Client: My target is a bacterial RNA helicase, possibly just one domain, and the site features a phenylalanine on a strand with acidic residues nearby.

The target sequence is: MKPNDVAAWMLALIEREGCLYQDDVVDYLVKQDAEELLRENADGNLVVGTQVLTAFRKLTESDVVWVKPDRYWRFRVAEDEPGREARG

The starting nanobody is: EVQLVESGGGLVQPGGSLTLSCAASGFTVSSYYMAWYRQAPGKKRELVAGITISGRTFYMDSVKGRFTISRDNAKNSVYLQMNSLRAEDTAVYYCAALTGRPSPEPDYWGQGTLVTVSS

Modelled complex:
């Protein structure tokens, strides 16, 4: 399973469902035996790995924001601050 | 009050064309991810096409090359141009504005317009 394939799958989910939680991507990659695409953060928790995130950022450009407090991605709305992160 | 009002549905022969319109009030169409969904009898509602605030468009595979979503900010409207229509395109088509925020944030939906493709 390649990073670009995961990025396309993530975007397709956001298109269909409206949002995508990081924990659901992690669970998917574990179930696909693709743990090489995961990494541990400083707290020891599994998160989406850098290769997938880089591919996802390239694919989505400014159209998708990371909602940091709730750990999910969604499409940008006009009220969002500039940049790739949103507070809610 | 937010409203989305679809129009342009009707009966058309296979191979024909229709243009669906979605007029929005209570918000600006360029501020949200705008999408067309459809629901055929006995099937789940499915995404047909979407347009982001930057203007990037998405299509389900079966309509790529035949359908075009567009946005007219001056008229506060979104359109779906449907060409080369097939019987499988028969459905109620809905316009939606998606916030992308999990509950309790509402998404906004129109009431739908019926497209029937039949000989």
């Amino acid at each position: 399973m390649k990073p670009n394939d995961v990025a396309a799958w993530m975007l397709a989910l956001i298109e269909r469902e409206g949002c995508l939680y990081q924990d659901d991507v992690v669970d998917y990659l574990v179930k696909q035996d693709a743990e090489e695409l995961l990494r541990e953060n400083a707290d020891g928790n599994l998160v989406v790995g850098t290769q997938v995130l880089t591919a996802f950022r390239k694919l989505t450009e400014s159209d998708v924001v990371w909602v940091k407090p709730d750990r999910y991605w969604r499409f940008r709305v006009a009220e969002d601050e500039p940049g790739r992160e949103a507070r809610g | 009050e937010v409203q989305l009002v679809e129009s342009g549905g009707g009966l058309v022969q296979p191979g024909g064309s229709l243009t669906l319109s979605c007029a929005a009030s209570g918000f600006t169409v360029s501020s949200y991810y705008m999408a067309w969904y459809r629901q055929a009898p006995g099937k789940k509602r499915e995404l047909v096409a979407g347009i982001t605030i930057s203007g990037r468009t998405f299509y389900m595979d079966s309509v790529k090359g035949r359908f075009t979503i567009s946005r007219d900010n001056a008229k506060n409207s979104v359109y779906l141009q449907m060409n080369s229509l097939r019987a499988e395109d028969t459905a109620v088509y809905y316009c939606a504005a998606l916030t992308g925020r999990p509950s309790p944030e509402p998404d906004y939906w129109g009431q739908g317009t019926l497209v029937t493709v039949s000989s």

How do they meet?

Consultant: That phenylalanine is target F75, and binder Y33, T52 and F58 gather around it. Binder CDR2 also reaches target D63, while CDR3 lies by target Y72 and R74. Numbering is sequential along each chain. Every structure and outcome here is a computed prediction, with no affinity measured.

Client: What does S31M/Y32S in CDR1 do?

Consultant: Binder S31 makes a backbone-to-backbone hydrogen bond with target A78, and Y32 rests against target V77. The predicted effect is strongly negative. No reliable binding arrangement emerges. A backbone bond need not depend on the side chain, so losing the tyrosine ring is a plausible cause, but this round cannot separate the replacements.

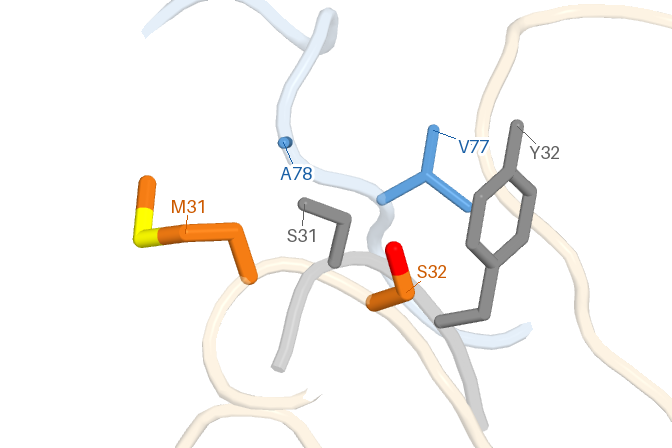
S31M/Y32S is shown with target V77 and A78, with old side chains gray, new ones orange and target residues blue. Only one of the repeated predictions is pictured each time, with dashes for its possible hydrogen bonds; the text counts only contacts that most of the models share.

Client: How about Y33L/P102R?

Consultant: Binder Y33 in CDR1 touches target F75, and P102 in CDR3 sits against target C19, Y21 and Y72. The pair ranks about level with the start, which remains the running best. The nanobody docks differently, however, with L33 on target A12 and R102 grazing target Y28. A similar rank can conceal a different interface.

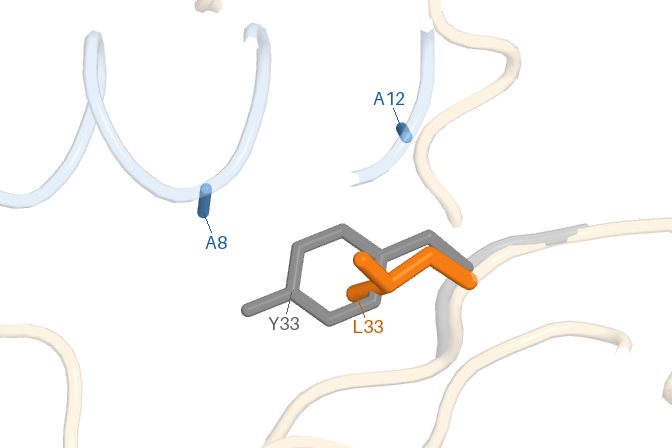
Y33L is shown with target A8 and A12, the binders overlaid.

Client: And I53Y/R101T?

Consultant: Binder I53 in CDR2 contacts target R76 and V77. R101 in CDR3 forms a salt bridge with target E79 and touches target G88 and R74, despite sharing the latter's positive charge. This variant ranks far lower. Its placement is uncertain, so crowding by tyrosine and loss of the salt bridge are only possible explanations.

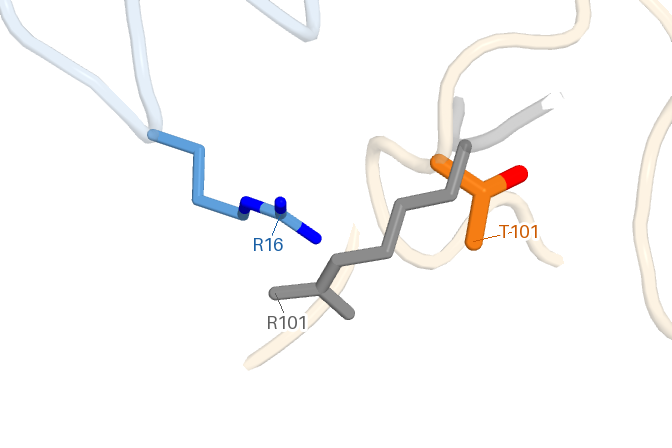
R101T is shown with target R16, the binders overlaid.

Client: What happens with Y33I/P102Y?

Consultant: This again replaces the ring on target F75 and the proline against target C19, Y21 and Y72. The predicted effect is roughly neutral, and the pair is not kept. The binder shifts, putting I33 against target L11 and A12, with Y102 brushing target W9 and Y28. The alternative contacts may offset those given up.

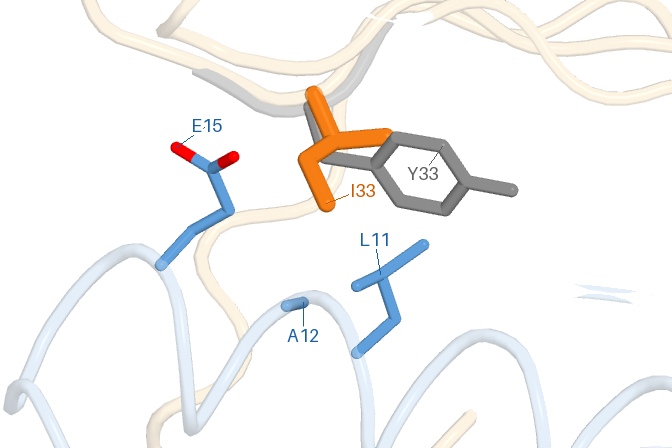
Y33I is shown with target L11, A12 and E15, the binders overlaid.

Client: What about Y33R/R101N?

Consultant: Binder Y33 covers target F75, and R101 pairs with target E79. Replacing them this way is predicted to diminish binding. There is no dependable docking to inspect, but a charged arginine may suit the phenylalanine less well, and asparagine cannot form a salt bridge.

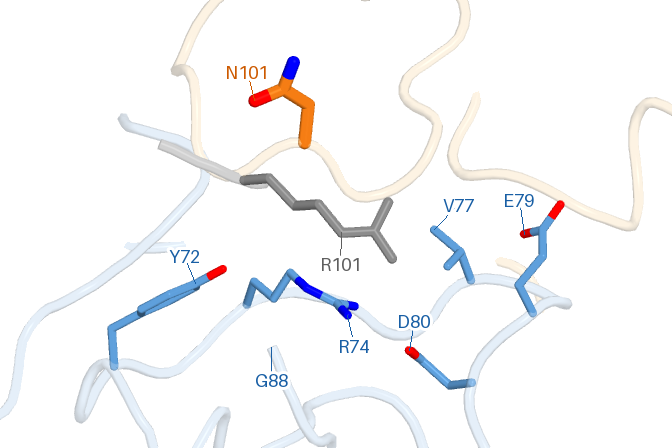
R101N is shown with target Y72, R74, V77, E79, D80 and G88.

Client: And F58W/R101H?

Consultant: Binder F58 in CDR2 lies against target L11, E15 and F75, while R101 sits by target R74 and E79. The pair is expected to hurt badly. No trustworthy pose results. Tryptophan may be too large here, though the shorter, mostly neutral histidine could equally be responsible.

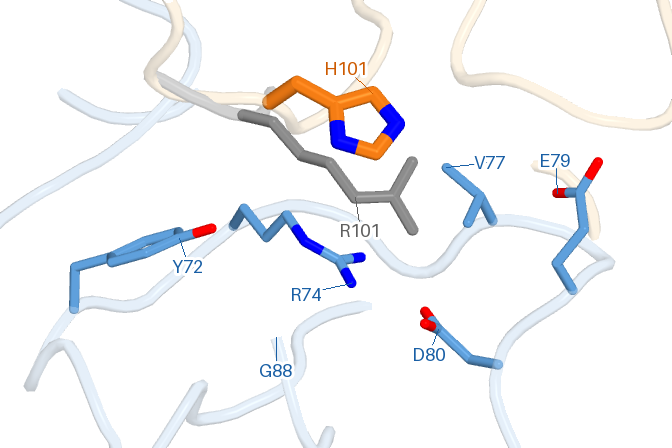
R101H is shown with target Y72, R74, V77, E79, D80 and G88.

Client: What does P104A do alone?

Consultant: Binder P104 is in CDR3 and has no consistent contact with the target. The predicted effect is positive, so the P104A design becomes the running best. Alanine makes no steady contact either, but the backbone of binder G100 gains a hydrogen bond to target Y72. Proline restricts backbone shape, and removing it probably lets the loop settle against the target's strand.

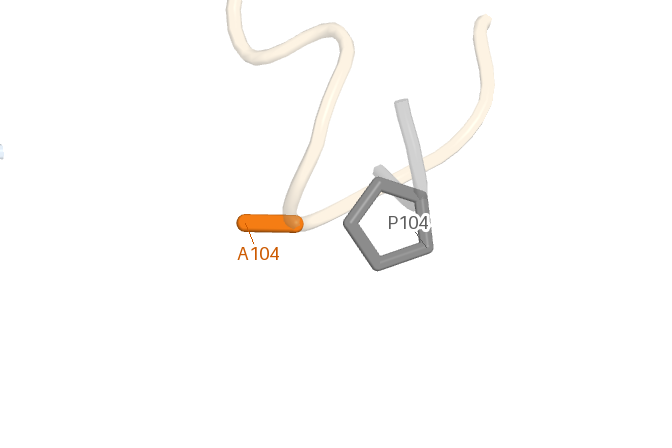
P104A is shown with no target residue close enough to draw.

Client: With that carried forward, what about T52Y/R56Y?

Consultant: In CDR2, T52 hydrogen-bonds to target D63 and touches target F75. R56 makes a salt bridge with the same aspartate and a hydrogen bond to the backbone of target L59. The variant ranks far below the running best. It has no reliable placement, perhaps because two bulky rings cannot fit around target D63.

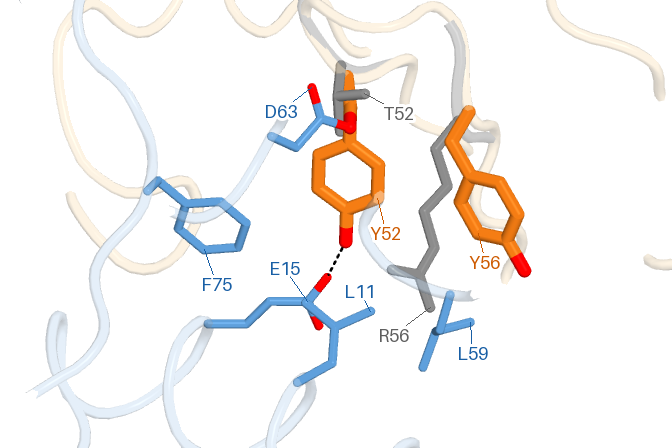
T52Y/R56Y is shown with target L11, E15, L59, D63 and F75, the binders overlaid.

Client: How does Y32T/L98Y fare?

Consultant: Binder Y32 leans on target V77, and L98 in CDR3 only skims target E15 and G18. The pair is predicted to diminish binding sharply, leaving the docking unresolved. Both this round and S31M/Y32S remove the Y32 ring, which suggests that it matters, although neither isolates it.

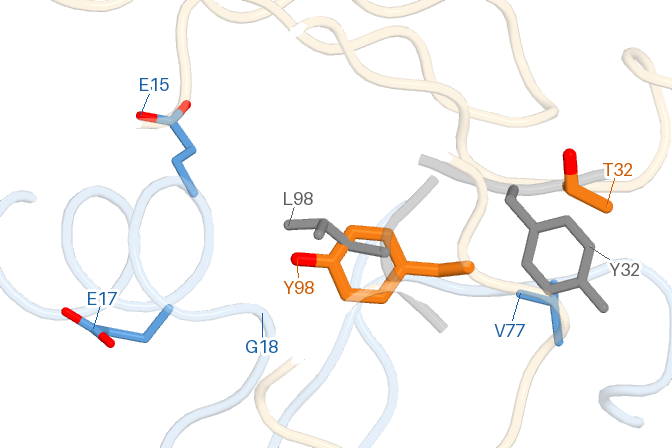
Y32T/L98Y is shown with target E15, E17, G18 and V77.

Client: And Y33F/R101A?

Consultant: In the running best, Y33 both touches target F75 and hydrogen-bonds to the backbone of target E15. R101 still pairs with target E79. The predicted effect is strongly negative. The binder relocates, with F33 on target L11 and A12, and A101 lightly touching target W9, L13 and R16. Phenylalanine lacks tyrosine's hydroxyl and alanine lacks arginine's charge, so either loss could unseat it.

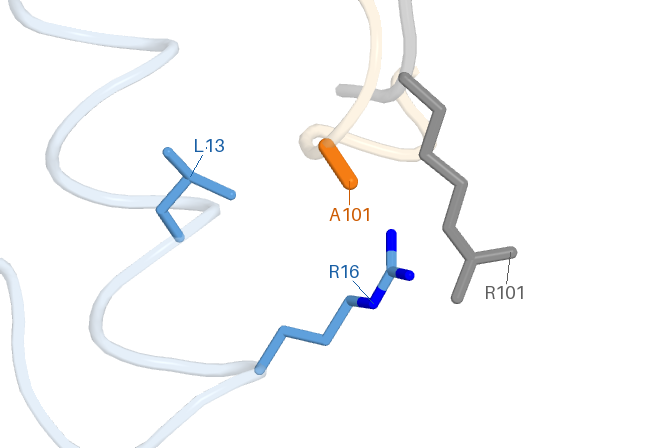
R101A is shown with target L13 and R16, the binders overlaid.

Client: What about Y33I by itself?

Consultant: That isolates the tyrosine linking target F75 and the E15 backbone. The design ranks lower. The pose changes, and I33 again lands on target L11 and A12. With neither ring nor hydroxyl, isoleucine seems less able to hold the original orientation.

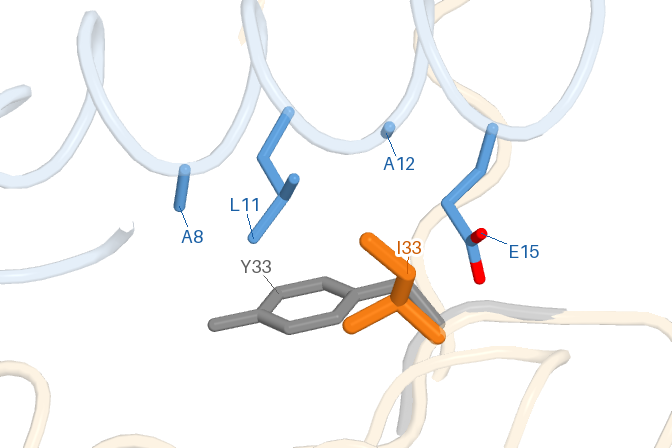
Y33I is shown with target A8, L11, A12 and E15, the binders overlaid.

Client: And R56L alone?

Consultant: Binder R56 has the salt bridge to target D63 and the bond to the target's L59 backbone. Predicted binding is essentially unchanged, and the running best keeps arginine. Leucine hardly reaches target D63, so those polar contacts appear dispensable. That hints that T52Y/R56Y suffers from added bulk or the change at 52 more than from lost charge.

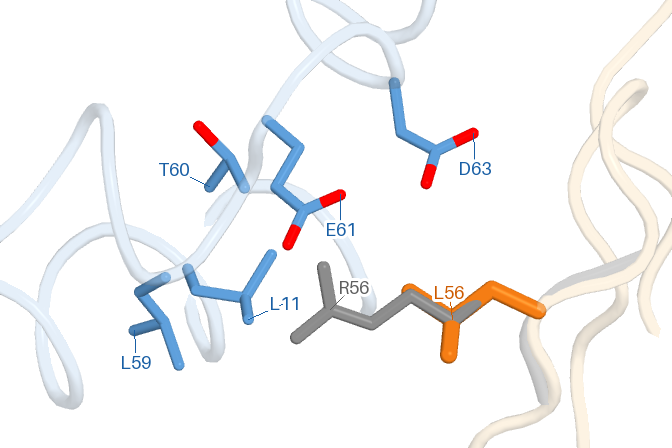
R56L is shown with target L11, L59, T60, E61 and D63.

Client: How about R101W/P102L in CDR3?

Consultant: Binder R101 lies against target R74 and forms its salt bridge with target E79, while P102 touches target C19. The pair is expected to hurt severely. No convincing docking emerges, so contacts cannot explain the drop, though two larger side chains in a row may distort the loop.

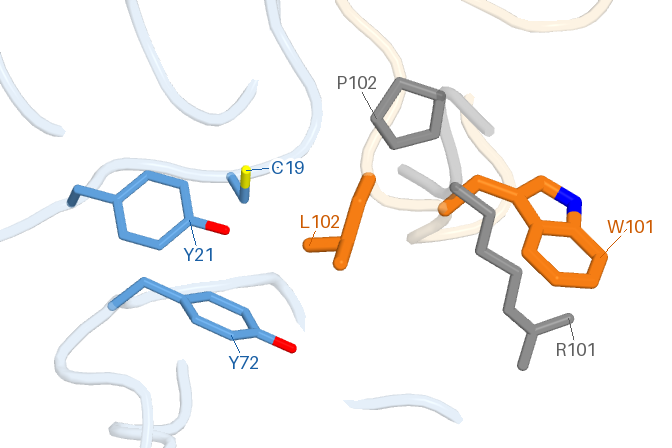
R101W/P102L is shown with target C19, Y21 and Y72, the binders overlaid.

Client: What does F58N/L98H do?

Consultant: Binder F58 contacts target L11, E15 and F75, while L98 just brushes target E15 and G18. The pair is predicted to boost binding and joins P104A in the running best. N58 rests on target E15, and H98 settles against target G18. Elsewhere, binder Y32 now touches and hydrogen-bonds to target E79, and the binder's G100 backbone bonds to target R74.

Binder T52 loses its hydrogen bond to target D63, and R101 loses both its salt bridge with target E79 and its close approach to the like-charged target R74. The more polar side chains may suit the surroundings of target E15 and let the loops reseat, but neither replacement can take sole credit.

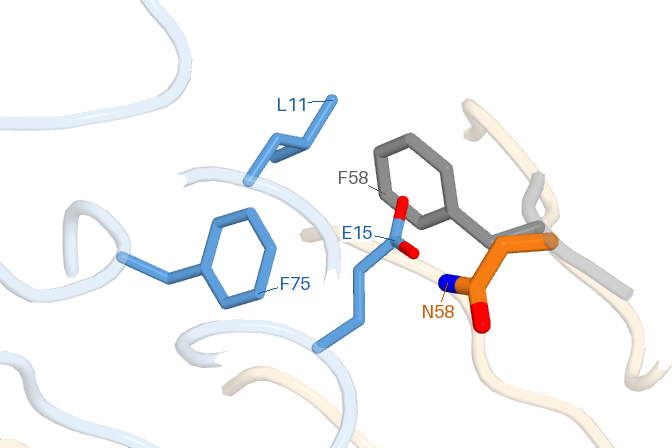
F58N is shown with target L11, E15 and F75.

Client: And T52I/S54N in CDR2?

Consultant: Binder T52 now rests on target D63 and F75, and S54 hydrogen-bonds to that aspartate. The variant ranks higher and becomes the running best. I52 and N54 keep the same contacts, so the reason is not obvious. With threonine's hydrogen bond already gone, nonpolar isoleucine may fit target F75 better, though asparagine could also contribute.

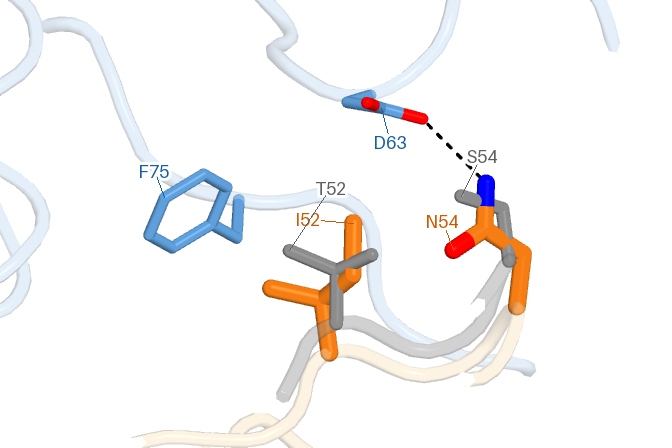
T52I/S54N is shown with target D63 and F75.

Client: What does Y33I do in this design?

Consultant: Here binder Y33 lies against target E15 and F75 and bonds to the glutamate's backbone. The predicted effect is strongly negative. I33 retains only the contact with target F75. Binder Y37 also loses a hydrogen bond to the backbone of target R16, while binder L47 and H98 lose their contacts with target E15 and G18, respectively. The tyrosine probably holds this whole face of the nanobody against the target's helix.

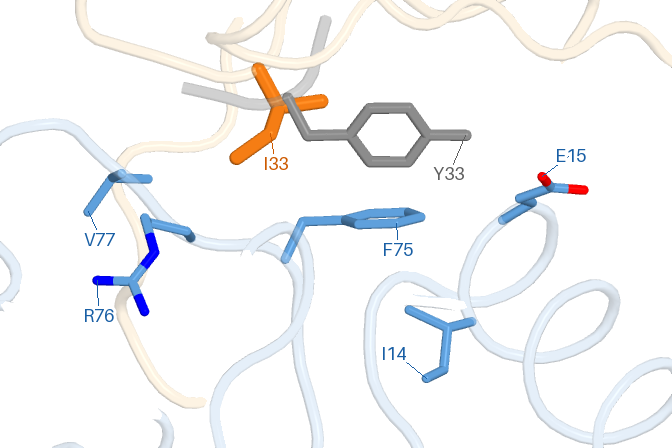
Y33I is shown with target I14, E15, F75, R76 and V77.

Client: Which design is best overall?

Consultant: The one carrying T52I/S54N/F58N/L98H/P104A, which ranks far above the start and has a confidently predicted interface.

Its sequence is: EVQLVESGGGLVQPGGSLTLSCAASGFTVSSYYMAWYRQAPGKKRELVAGIIINGRTNYMDSVKGRFTISRDNAKNSVYLQMNSLRAEDTAVYYCAAHTGRPSAEPDYWGQGTLVTVSS

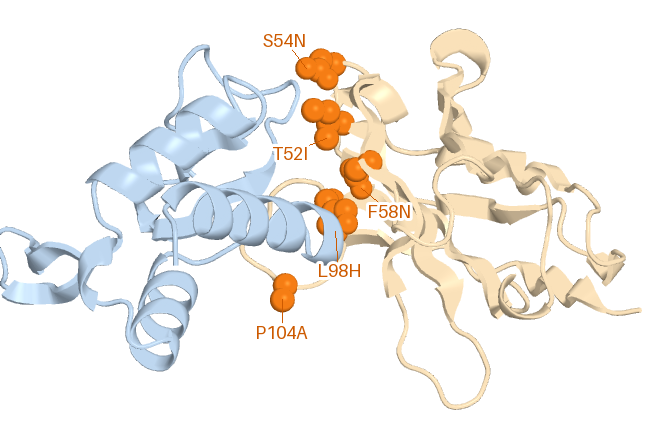
The whole final complex is shown with the target pale blue, the binder pale orange and side chains that differ from the start as orange spheres.

Client: What does this target want from a binder?

Consultant: The predictions favor tyrosine at binder position 33, offering a ring to target F75 and a hydrogen bond to the target's E15 backbone. Another tyrosine at 32 meets target V77 and E79. In CDR2, they favor nonpolar isoleucines at 52 and 53 along target F75 to V77, a small hydrogen-bonding residue at 54 for target D63, and asparagine at 58, together with histidine at 98 in CDR3. Framework Y37 and L47 support the contact with the helix, while the charge at 56 looks optional.

CDR3 bonds to the target through the backbone of G100 and P102, with alanine preferred to proline at 104. The predictions argue against replacing binder Y33. They also discourage shrinking Y32, replacing R101 or adding larger aromatic rings at 52, 53, 58 and 98, although that evidence comes only from paired replacements.